Designing an antibody against AF_0905

The target is AF_0905, a UPF0292 family protein from the heat-loving archaeon Archaeoglobus fulgidus. The site is mostly helical, with adjoining loops and a little strand, and it mixes charged side chains with aromatic and aliphatic ones.

Target sequence: MEDYKPFFEAIDELKEKSENGWVVVVEGKKDVRSLRAIGVSGEIVVFTGYASTADTLKDRKVIILTDSDAKGMEIEKGLVEALKTYGKIPDVEIKRKIFSNVRKEISKVEEISAFYEKISGIEL

Starting antibody Fv: VH: EVQLVQSGAEVKKPGSSVKVSCKASGGTFSDYAISWVRQAPGQGLEWMGRIIPIFGDANYAQKFQGRVTITADESTSTAYMELSSLRSEDTAVYYCARESYVRESGYYFDYWGQGTLVTVSS VL: NFMLTQPHSVSESPGKTVTISCTRSSGSIADNYVKWYQQRPGSAPTTVIYEDNQRPSGVPDRFSGSIDSSSNSASLTISGLKTEDEADYYCQSYDSSTYHWVFGGGTKLTVL

Predicted structure:
């Protein structure tokens, strides 16, 4: 049996931070739907460009949750740099924790809800 | 209206370098990556590399690694592509293109420059 | 990296339908959206299909796109061919593992 405990712990951390005012940045609307399905309740912002997204988030606590692939890593890197100009350090570690042990099975944020349902037995 | 305006045609000798500019207007320059694509006469499109202006790092296709340098100047909303050690097979039209970051539109090149002909002849 | 393979040329008569294929060499064609560009001589490419099967504003509905996972390919279909459709057509996709853009080799469409 695969050990998915770190995945569930990372999801719980994500949900806790979201409840406590952290804004989650994702790549698209399907990612928003996936995160809402697993119970992420706080504000979620869809990436629309480096400067524009960073300006929107300059006074917020930020979690960057882009896909775990080359495109998603590039968006993350660029948004980290854009937020740095406002003296902000976003959380990029929750994404690492979510995908670290499941990358062979999923790599996209939009896949999280179906995968969560599959391995937890909870019908969403 | 987003526009990408490139510098004019150039004639170069083998072994020299060329630097093509791509000035963006009508959008937020620091929101987007800029890619460079070339097309030799009678040939297909060939992706050369790209830059994300806000952090300045470029990514290059392996074929051009070591000969191409892509840079950006945020203050002038201008991207640059410099190709060194020119050879006759580098004769091509060079395009800049803006990358869309709208996931729902599929991350494609939504605006292209008009193209810059670079001719390499002895 | 993967390659995208297109036929070098296709031809068909005005009023008929042509399909241009774009076959991905490794990994799934469905992993990333496919875009199609039209390029007329002396001009920059323009988008005719994005997101596999969507048309930008101004592109006639006789242009359509599709994905076939069983053959690992994308297709651009042009119905009711017109002489102005004579152009080069390129497919493009994204290599998620390296963040490289990949173009197909291009297809010259001749309208006889």
């Amino acid at each position: 049996m695969e050990d998915y405990k770190p995945f569930f712990e990372a999801i719980d951390e994500l949900k806790e931070k979201s409840e406590n005012g952290w804004v989650v940045v994702v790549e698209g609307k399907k990612d928003v739907r996936s995160l809402r399905a697993i119970g992420v309740s706080g504000e979620i912002v869809v990436f629309t460009g480096y400067a524009s997204t960073a300006d929107t988030l300059k006074d917020r606590k930020v979690i960057i949750l882009t896909d775990s692939d080359a495109k998603g890593m590039e968006i993350e890197k660029g948004l980290v740099e854009a937020l740095k100009t406002y003296g902000k350090i976003p959380d990029v570690e929750i994404k690492r924790k979510i995908f670290s042990n499941v990358r062979k099975e999923i790599s996209k944020v939009e896949e999280i809800s179906a995968f969560y349902e599959k391995i937890s037995g909870i019908e969403l | 209206e987003v526009q990408l305006v490139q510098s004019g045609a150039e004639v170069k000798k083998p072994g020299s370098s060329v630097k093509v500019s791509c000035k963006a207007s009508g959008g937020t320059f620091s929101d987007y990556a800029i890619s460079w694509v070339r097309q030799a006469p009678g040939q297909g499109l060939e992706w050369m590399g790209r830059i994300i202006p806000i952090f300045g790092d470029a990514n290059y296709a392996q074929k051009f690694q070591g000969r191409v340098t892509i840079t950006a100047d945020e203050s002038t909303s201008t991207a640059y592509m410099e190709l060194s050690s020119l050879r006759s097979e580098d004769t091509a039209v060079y395009y800049c293109a803006r990358e869309s970051y709208v996931r729902e539109s599929g991350y494609y090149f939504d605006y292209w420059g008009q193209g810059t002909l670079v001719t390499v002849s002895s | 990296n993967f390659m995208l393979t297109q036929p070098h040329s296709v031809s068909e008569s005005p009023g008929k339908t042509v399909t241009i294929s774009c076959t991905r060499s490794s990994g799934s064609i469905a992993d990333n959206y496919v875009k199609w560009y039209q390029q007329r001589p002396g001009s920059a490419p323009t988008t005719v299909i994005y997101e596999d099967n969507q048309r930008p504003s101004g592109v006639p509905d006789r242009f359509s796109g599709s994905i076939d996972s069983s053959s690992n390919s994308a297709s651009l279909t042009i119905s009711g061919l017109k002489t102005e459709d004579e152009a080069d057509y390129y497919c493009q996709s994204y290599d998620s593992s390296t963040y490289h853009w990949v173009f197909g080799g291009g297809t010259k469409l001749t309208v006889l």

HC and LC mark the antibody's heavy and light chains, each numbered sequentially rather than by an antibody scheme. Every structure and outcome here is computed, so each verdict comes from a prediction and none from an experiment. Each variant is made from, and compared with, the best design so far, called the baseline.

What happens with HC V102Y/E104D, in the third heavy-chain loop? HC V102 has no stable contact, while HC E104 rests against target K29 and hydrogen-bonds to its backbone. The variant is predicted to bind worse and is dropped. The aspartate keeps those contacts and adds target G28, which HC R103 stops touching, and the tyrosine finds no partner. The loop may sit less comfortably, but neither mutation can be singled out.

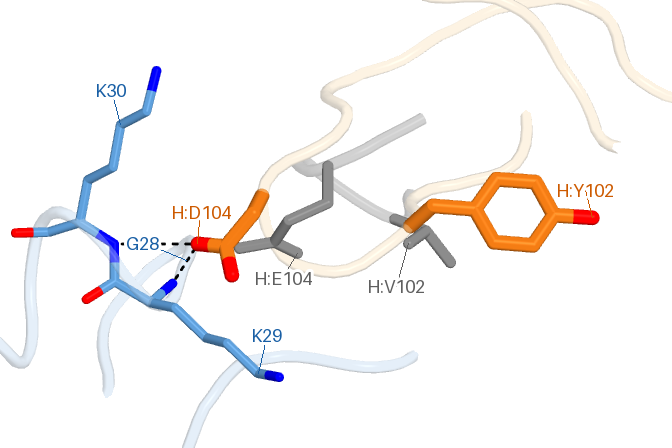
HC V102Y/E104D beside target G28, K29 and K30, with old side chains in gray, new ones in orange and target residues in blue. Each close-up shows one of several predicted models, with close polar atoms joined by dashes; the discussion ignores those that don't recur across predictions.

How does HC A33H/F55Y fare? HC A33, in the first loop, makes no lasting contact, and HC F55, in the second, lies against target K77, G78 and E81. This pair is predicted to bind better and becomes the baseline. The histidine touches and hydrogen-bonds to target Y50, while the tyrosine keeps the phenylalanine's neighbors. Hydrogen bonds also appear from HC N59 to target E74 and from HC Y101 to the backbone of target E27. Reaching target Y50 with a polar ring plausibly helps, though the two mutations are not tested apart.

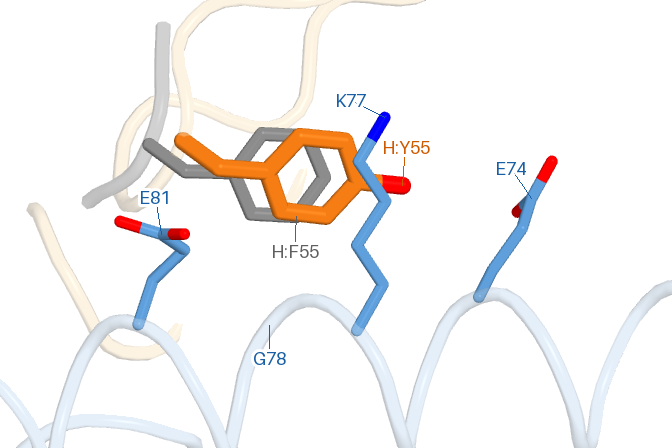
HC F55Y with target E74, K77, G78 and E81.

What does HC D31S do? This first-loop aspartate sits against target G49 and S52, hydrogen-bonding to the backbone of Y50, A51 and S52 and to the S52 side chain. The serine variant is predicted to bind far worse, so the aspartate stays. The antibody can no longer be placed reliably on the target. A carboxylate suits the exposed backbone NH groups at the start of a helix, and a short, neutral serine probably cannot replace it.

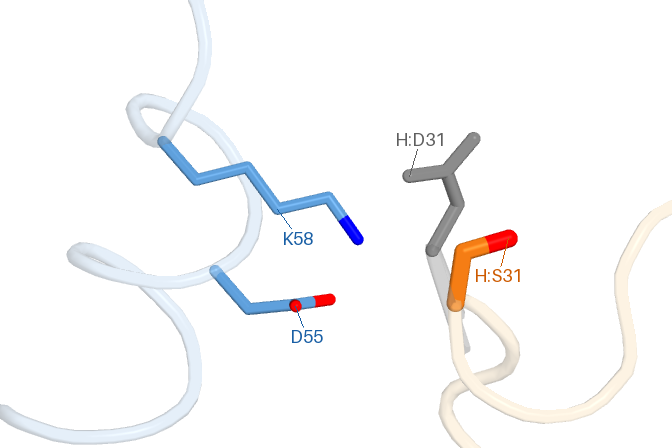
HC D31S with target D55 and K58, the old binder laid onto the new pose.

What about HC D57E/N59Y/S100G? In the second loop, HC D57 forms a salt bridge with target K77 and HC N59 hydrogen-bonds to target E74; in the third, HC S100 has no regular partner. Predicted binding is worse, and the baseline holds. The glutamate preserves the salt bridge, but neither tyrosine nor glycine engages the target, and HC Y101 and Y107 lose some packing. These losses may contribute, although no single cause is isolated.

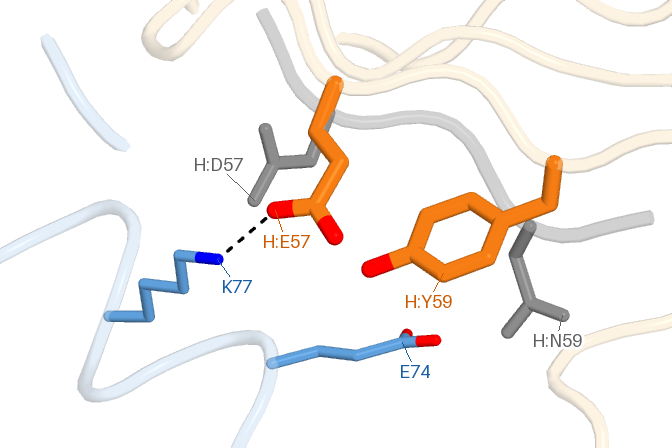
HC D57E/N59Y with target E74 and K77.

How does the design respond to HC G27Y/S105R, which enlarges first- and third-loop residues that have no stable hold on the target? It is predicted to bind worse, and the pair is set aside. The tyrosine makes no lasting contact, and the arginine comes near the similarly charged target K30. HC I52 also loses its contact with target Y50. Charge repulsion or the loss of a flexible glycine could be responsible; this variant cannot tell them apart.

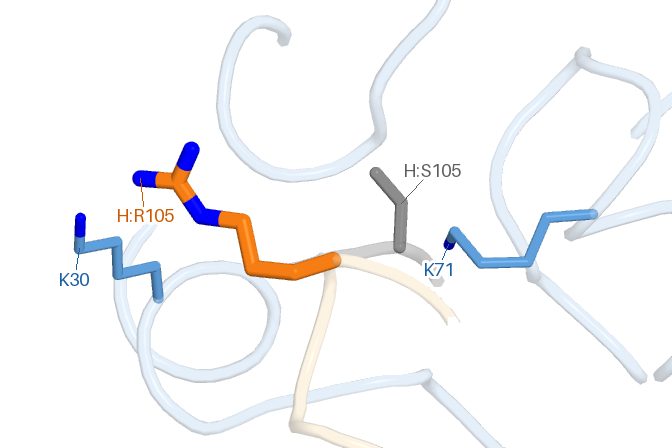
HC S105R with target K30 and K71, the old binder laid onto the new pose.

What comes of LC N32D, at a first-loop asparagine with no consistent target contact? The variant is predicted to bind slightly better and is carried forward. The aspartate forms a salt bridge with target K71, so matching that lysine's charge is the likely benefit. Nearby, HC Y107 gains a hydrogen bond to target Y50, and LC Y94 replaces HC N59 in bonding to target E74.

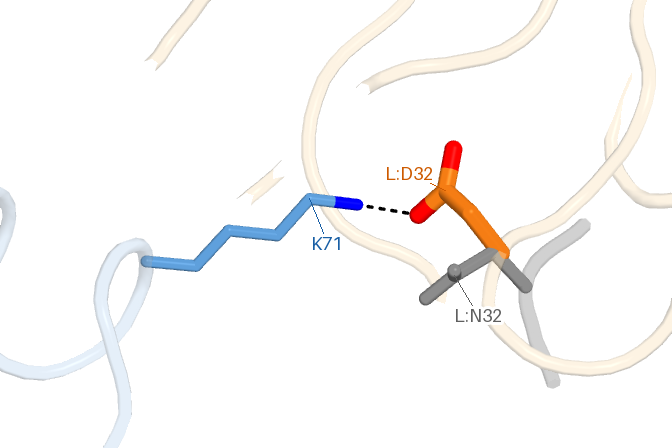
LC N32D with target K71.

What follows from HC E104Q? The glutamate lies against target G28 and K29 and hydrogen-bonds to the K29 backbone. Predicted binding is about the same, so the baseline keeps its glutamate. Glutamine bonds to the backbone of target E27, K29 and K30, and to target D31. The negative charge therefore seems dispensable, and extra modelled hydrogen bonds need not make a better design.

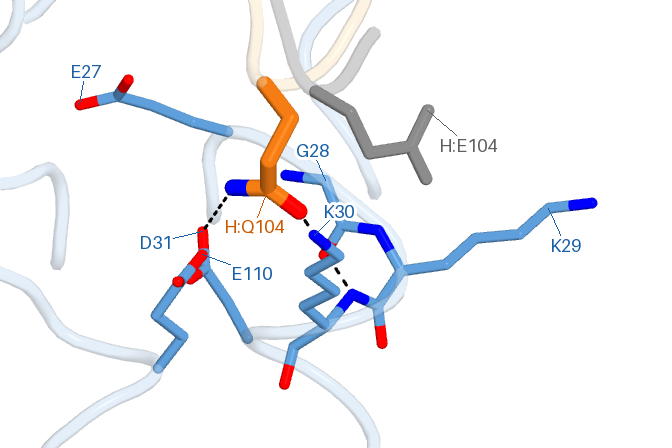
HC E104Q with target E27, G28, K29, K30, D31 and E110.

And HC S105R on its own, where the serine now just grazes target K71? The prediction is essentially unchanged, and the variant is not kept. Arginine also only brushes that lysine, while LC Y94 loses its contacts with target K71 and E74. Since arginine is tolerated here, suspicion for the earlier loss shifts toward HC G27Y, although the baseline has changed in between.

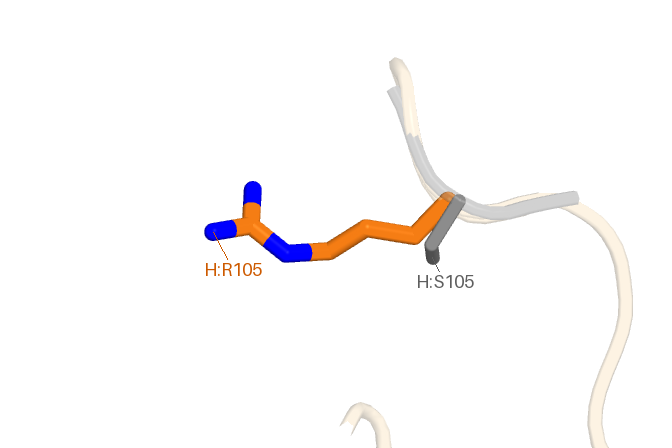
HC S105R, with no target residue close enough to be drawn.

What if the third loop takes HC S100G/S105R/Y107W together? HC S100 lacks a stable contact, HC S105 skims target K71, and HC Y107 hydrogen-bonds to target Y50. The combination is predicted to bind better, and all three mutations enter the baseline. Tryptophan settles against target F47 and Y50, while the glycine and arginine have no regular partners. A broad ring covering this aromatic patch is the likeliest explanation, but its companions may help by reshaping the loop.

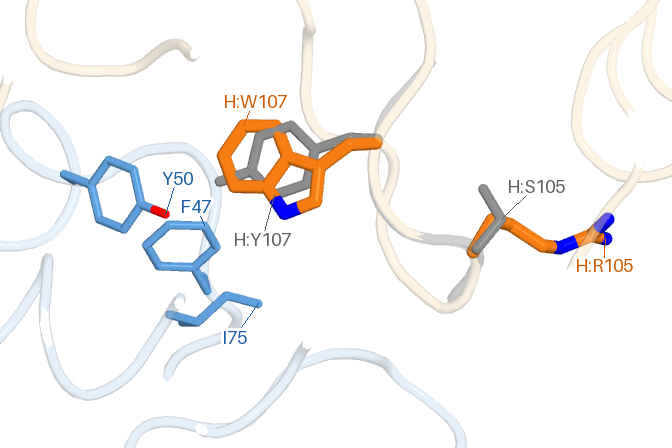
HC S105R/Y107W with target F47, Y50 and I75.

How does LC T98L fare, at a third-loop threonine with no lasting contact? It is predicted to bind about as well as the baseline and is left out. Leucine does not engage the target either, so its added hydrophobic surface probably has nothing to cover.

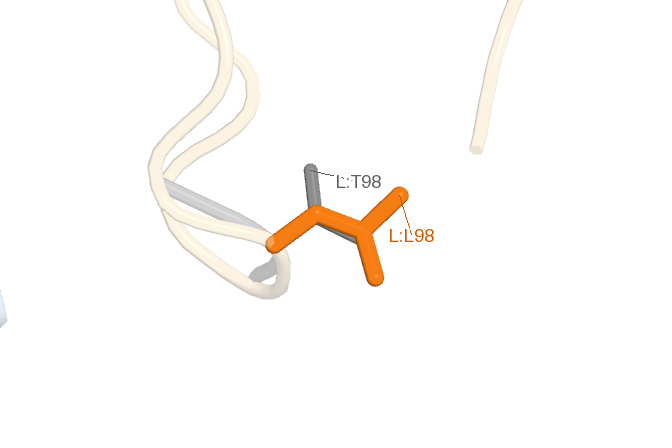
LC T98L, with no target residue close enough to be drawn.

What happens with HC D57E/V102Y/E104G? HC D57 pairs with target K77, and HC V102 has no stable contact. HC E104 runs along target E27 to K30, bonding to their backbone but lying near the acidic target D31 and E110. Predicted binding stays about level, and the baseline stands. The salt bridge survives, the tyrosine remains unengaged, and glycine retains only a backbone-to-backbone hydrogen bond with target E27. Relief from charge repulsion may offset the lost contacts.

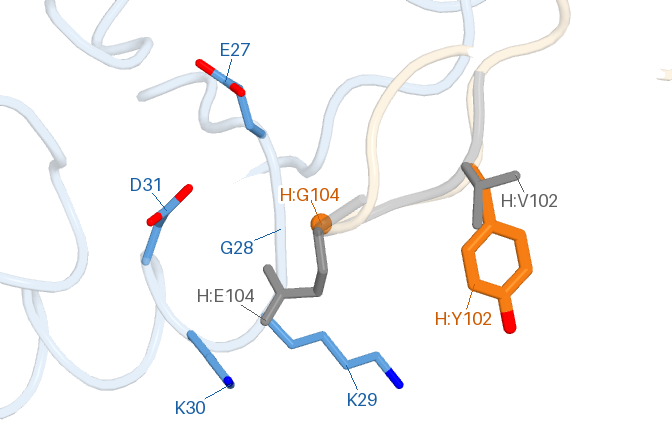
HC V102Y/E104G with target E27, G28, K29, K30 and D31.

What does HC R103S do alongside LC H100G? The arginine formed salt bridges in the starting design but now just leans on target V46, and the histidine, in the third light-chain loop, has no consistent contact. This variant is predicted to bind better and becomes the baseline. Serine only brushes target E27, G28, K29 and V46, glycine finds no partner, and HC E104 loses some contacts while moving away from target E110. The contacts do not clearly explain the gain; less bulk in either loop may ease the fit.

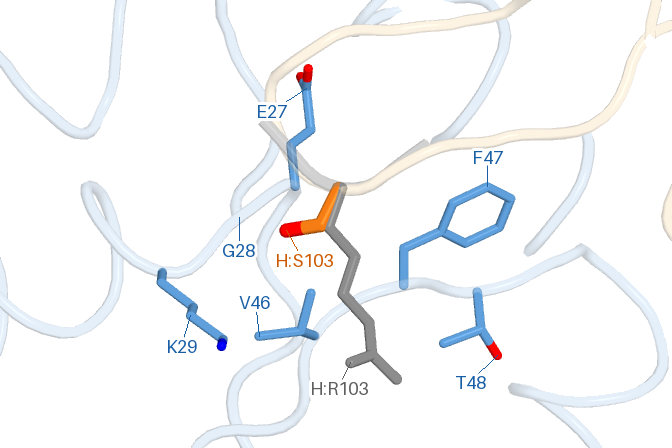
HC R103S with target E27, G28, K29, V46, F47 and T48.

Where does HC D31V/I52W lead? HC D31 still bonds to the target backbone from Y50 to S52, and HC I52, in the second loop, touches target Y50 and E74. The pair is predicted to bind far worse and is discarded. No dependable arrangement of the complex emerges. Valine's side chain cannot hydrogen-bond, which fits the result with serine, though the bulky tryptophan may also crowd the interface.

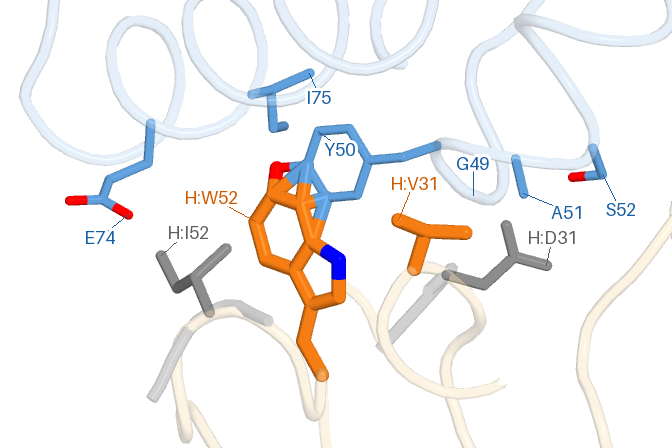
HC D31V/I52W with target G49, Y50, A51, S52, E74 and I75.

What is the effect of HC W107Q, replacing the ring that lies on target F47 and Y50? Predicted binding is far worse, so tryptophan remains. Glutamine loses both aromatic partners and only grazes target K71, and new contacts from HC Y101 and S103 do not compensate. This lone mutation suggests that the patch needs a large ring, for which a flexible polar side chain is a poor substitute.

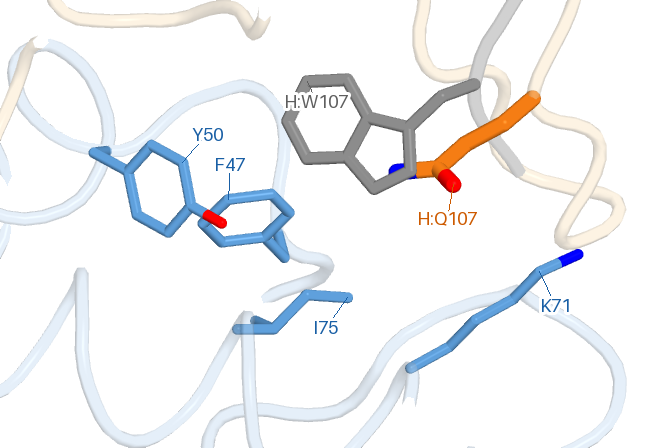
HC W107Q with target F47, Y50, K71 and I75.

The best design overall carries HC A33H/F55Y/S100G/R103S/S105R/Y107W and LC N32D/H100G. It is predicted to bind far better than the starting antibody, with a confidently modelled interface.

Final sequence: VH: EVQLVQSGAEVKKPGSSVKVSCKASGGTFSDYHISWVRQAPGQGLEWMGRIIPIYGDANYAQKFQGRVTITADESTSTAYMELSSLRSEDTAVYYCAREGYVSERGWYFDYWGQGTLVTVSS VL: NFMLTQPHSVSESPGKTVTISCTRSSGSIADDYVKWYQQRPGSAPTTVIYEDNQRPSGVPDRFSGSIDSSSNSASLTISGLKTEDEADYYCQSYDSSTYGWVFGGGTKLTVL

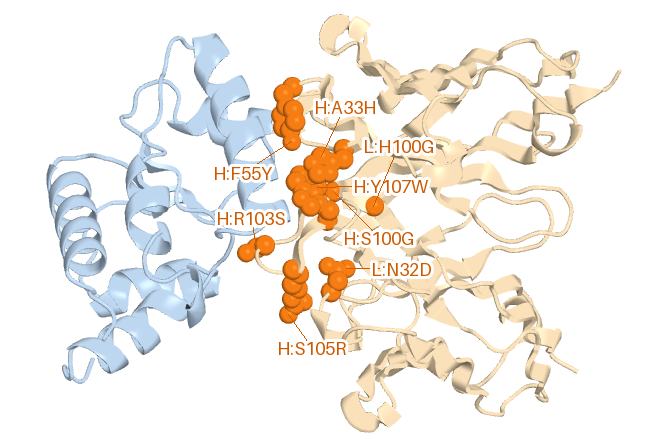
The whole final complex, with the target in pale blue, the binder in pale orange and side chains that differ from the start as orange spheres.

What, then, does this target want? The predictions most clearly favor aspartate at HC 31, bonding to the backbone of target Y50 to S52, and a large aromatic residue at HC 107, covering target F47 and Y50. Around these, the favored design places histidine at HC 33 and isoleucines at HC 52 and 54 against target Y50, with tyrosines at HC 55 along the K77 to E81 helix and at HC 101 on F47 and I75, though none of these is tested alone. Complementary charges complete the interface: LC D32 with target K71, a slight predicted gain, and the original pairs of HC R50 with target E74 and HC D57 with target K77.

The predictions also favor small residues at HC 103 and LC 100 as a pair, and allow some latitude at HC 104, HC 105 and LC 98. They give little reason to add bulk where it finds no partner, and they weigh most heavily against removing the carboxylate at HC 31 or the ring at HC 107.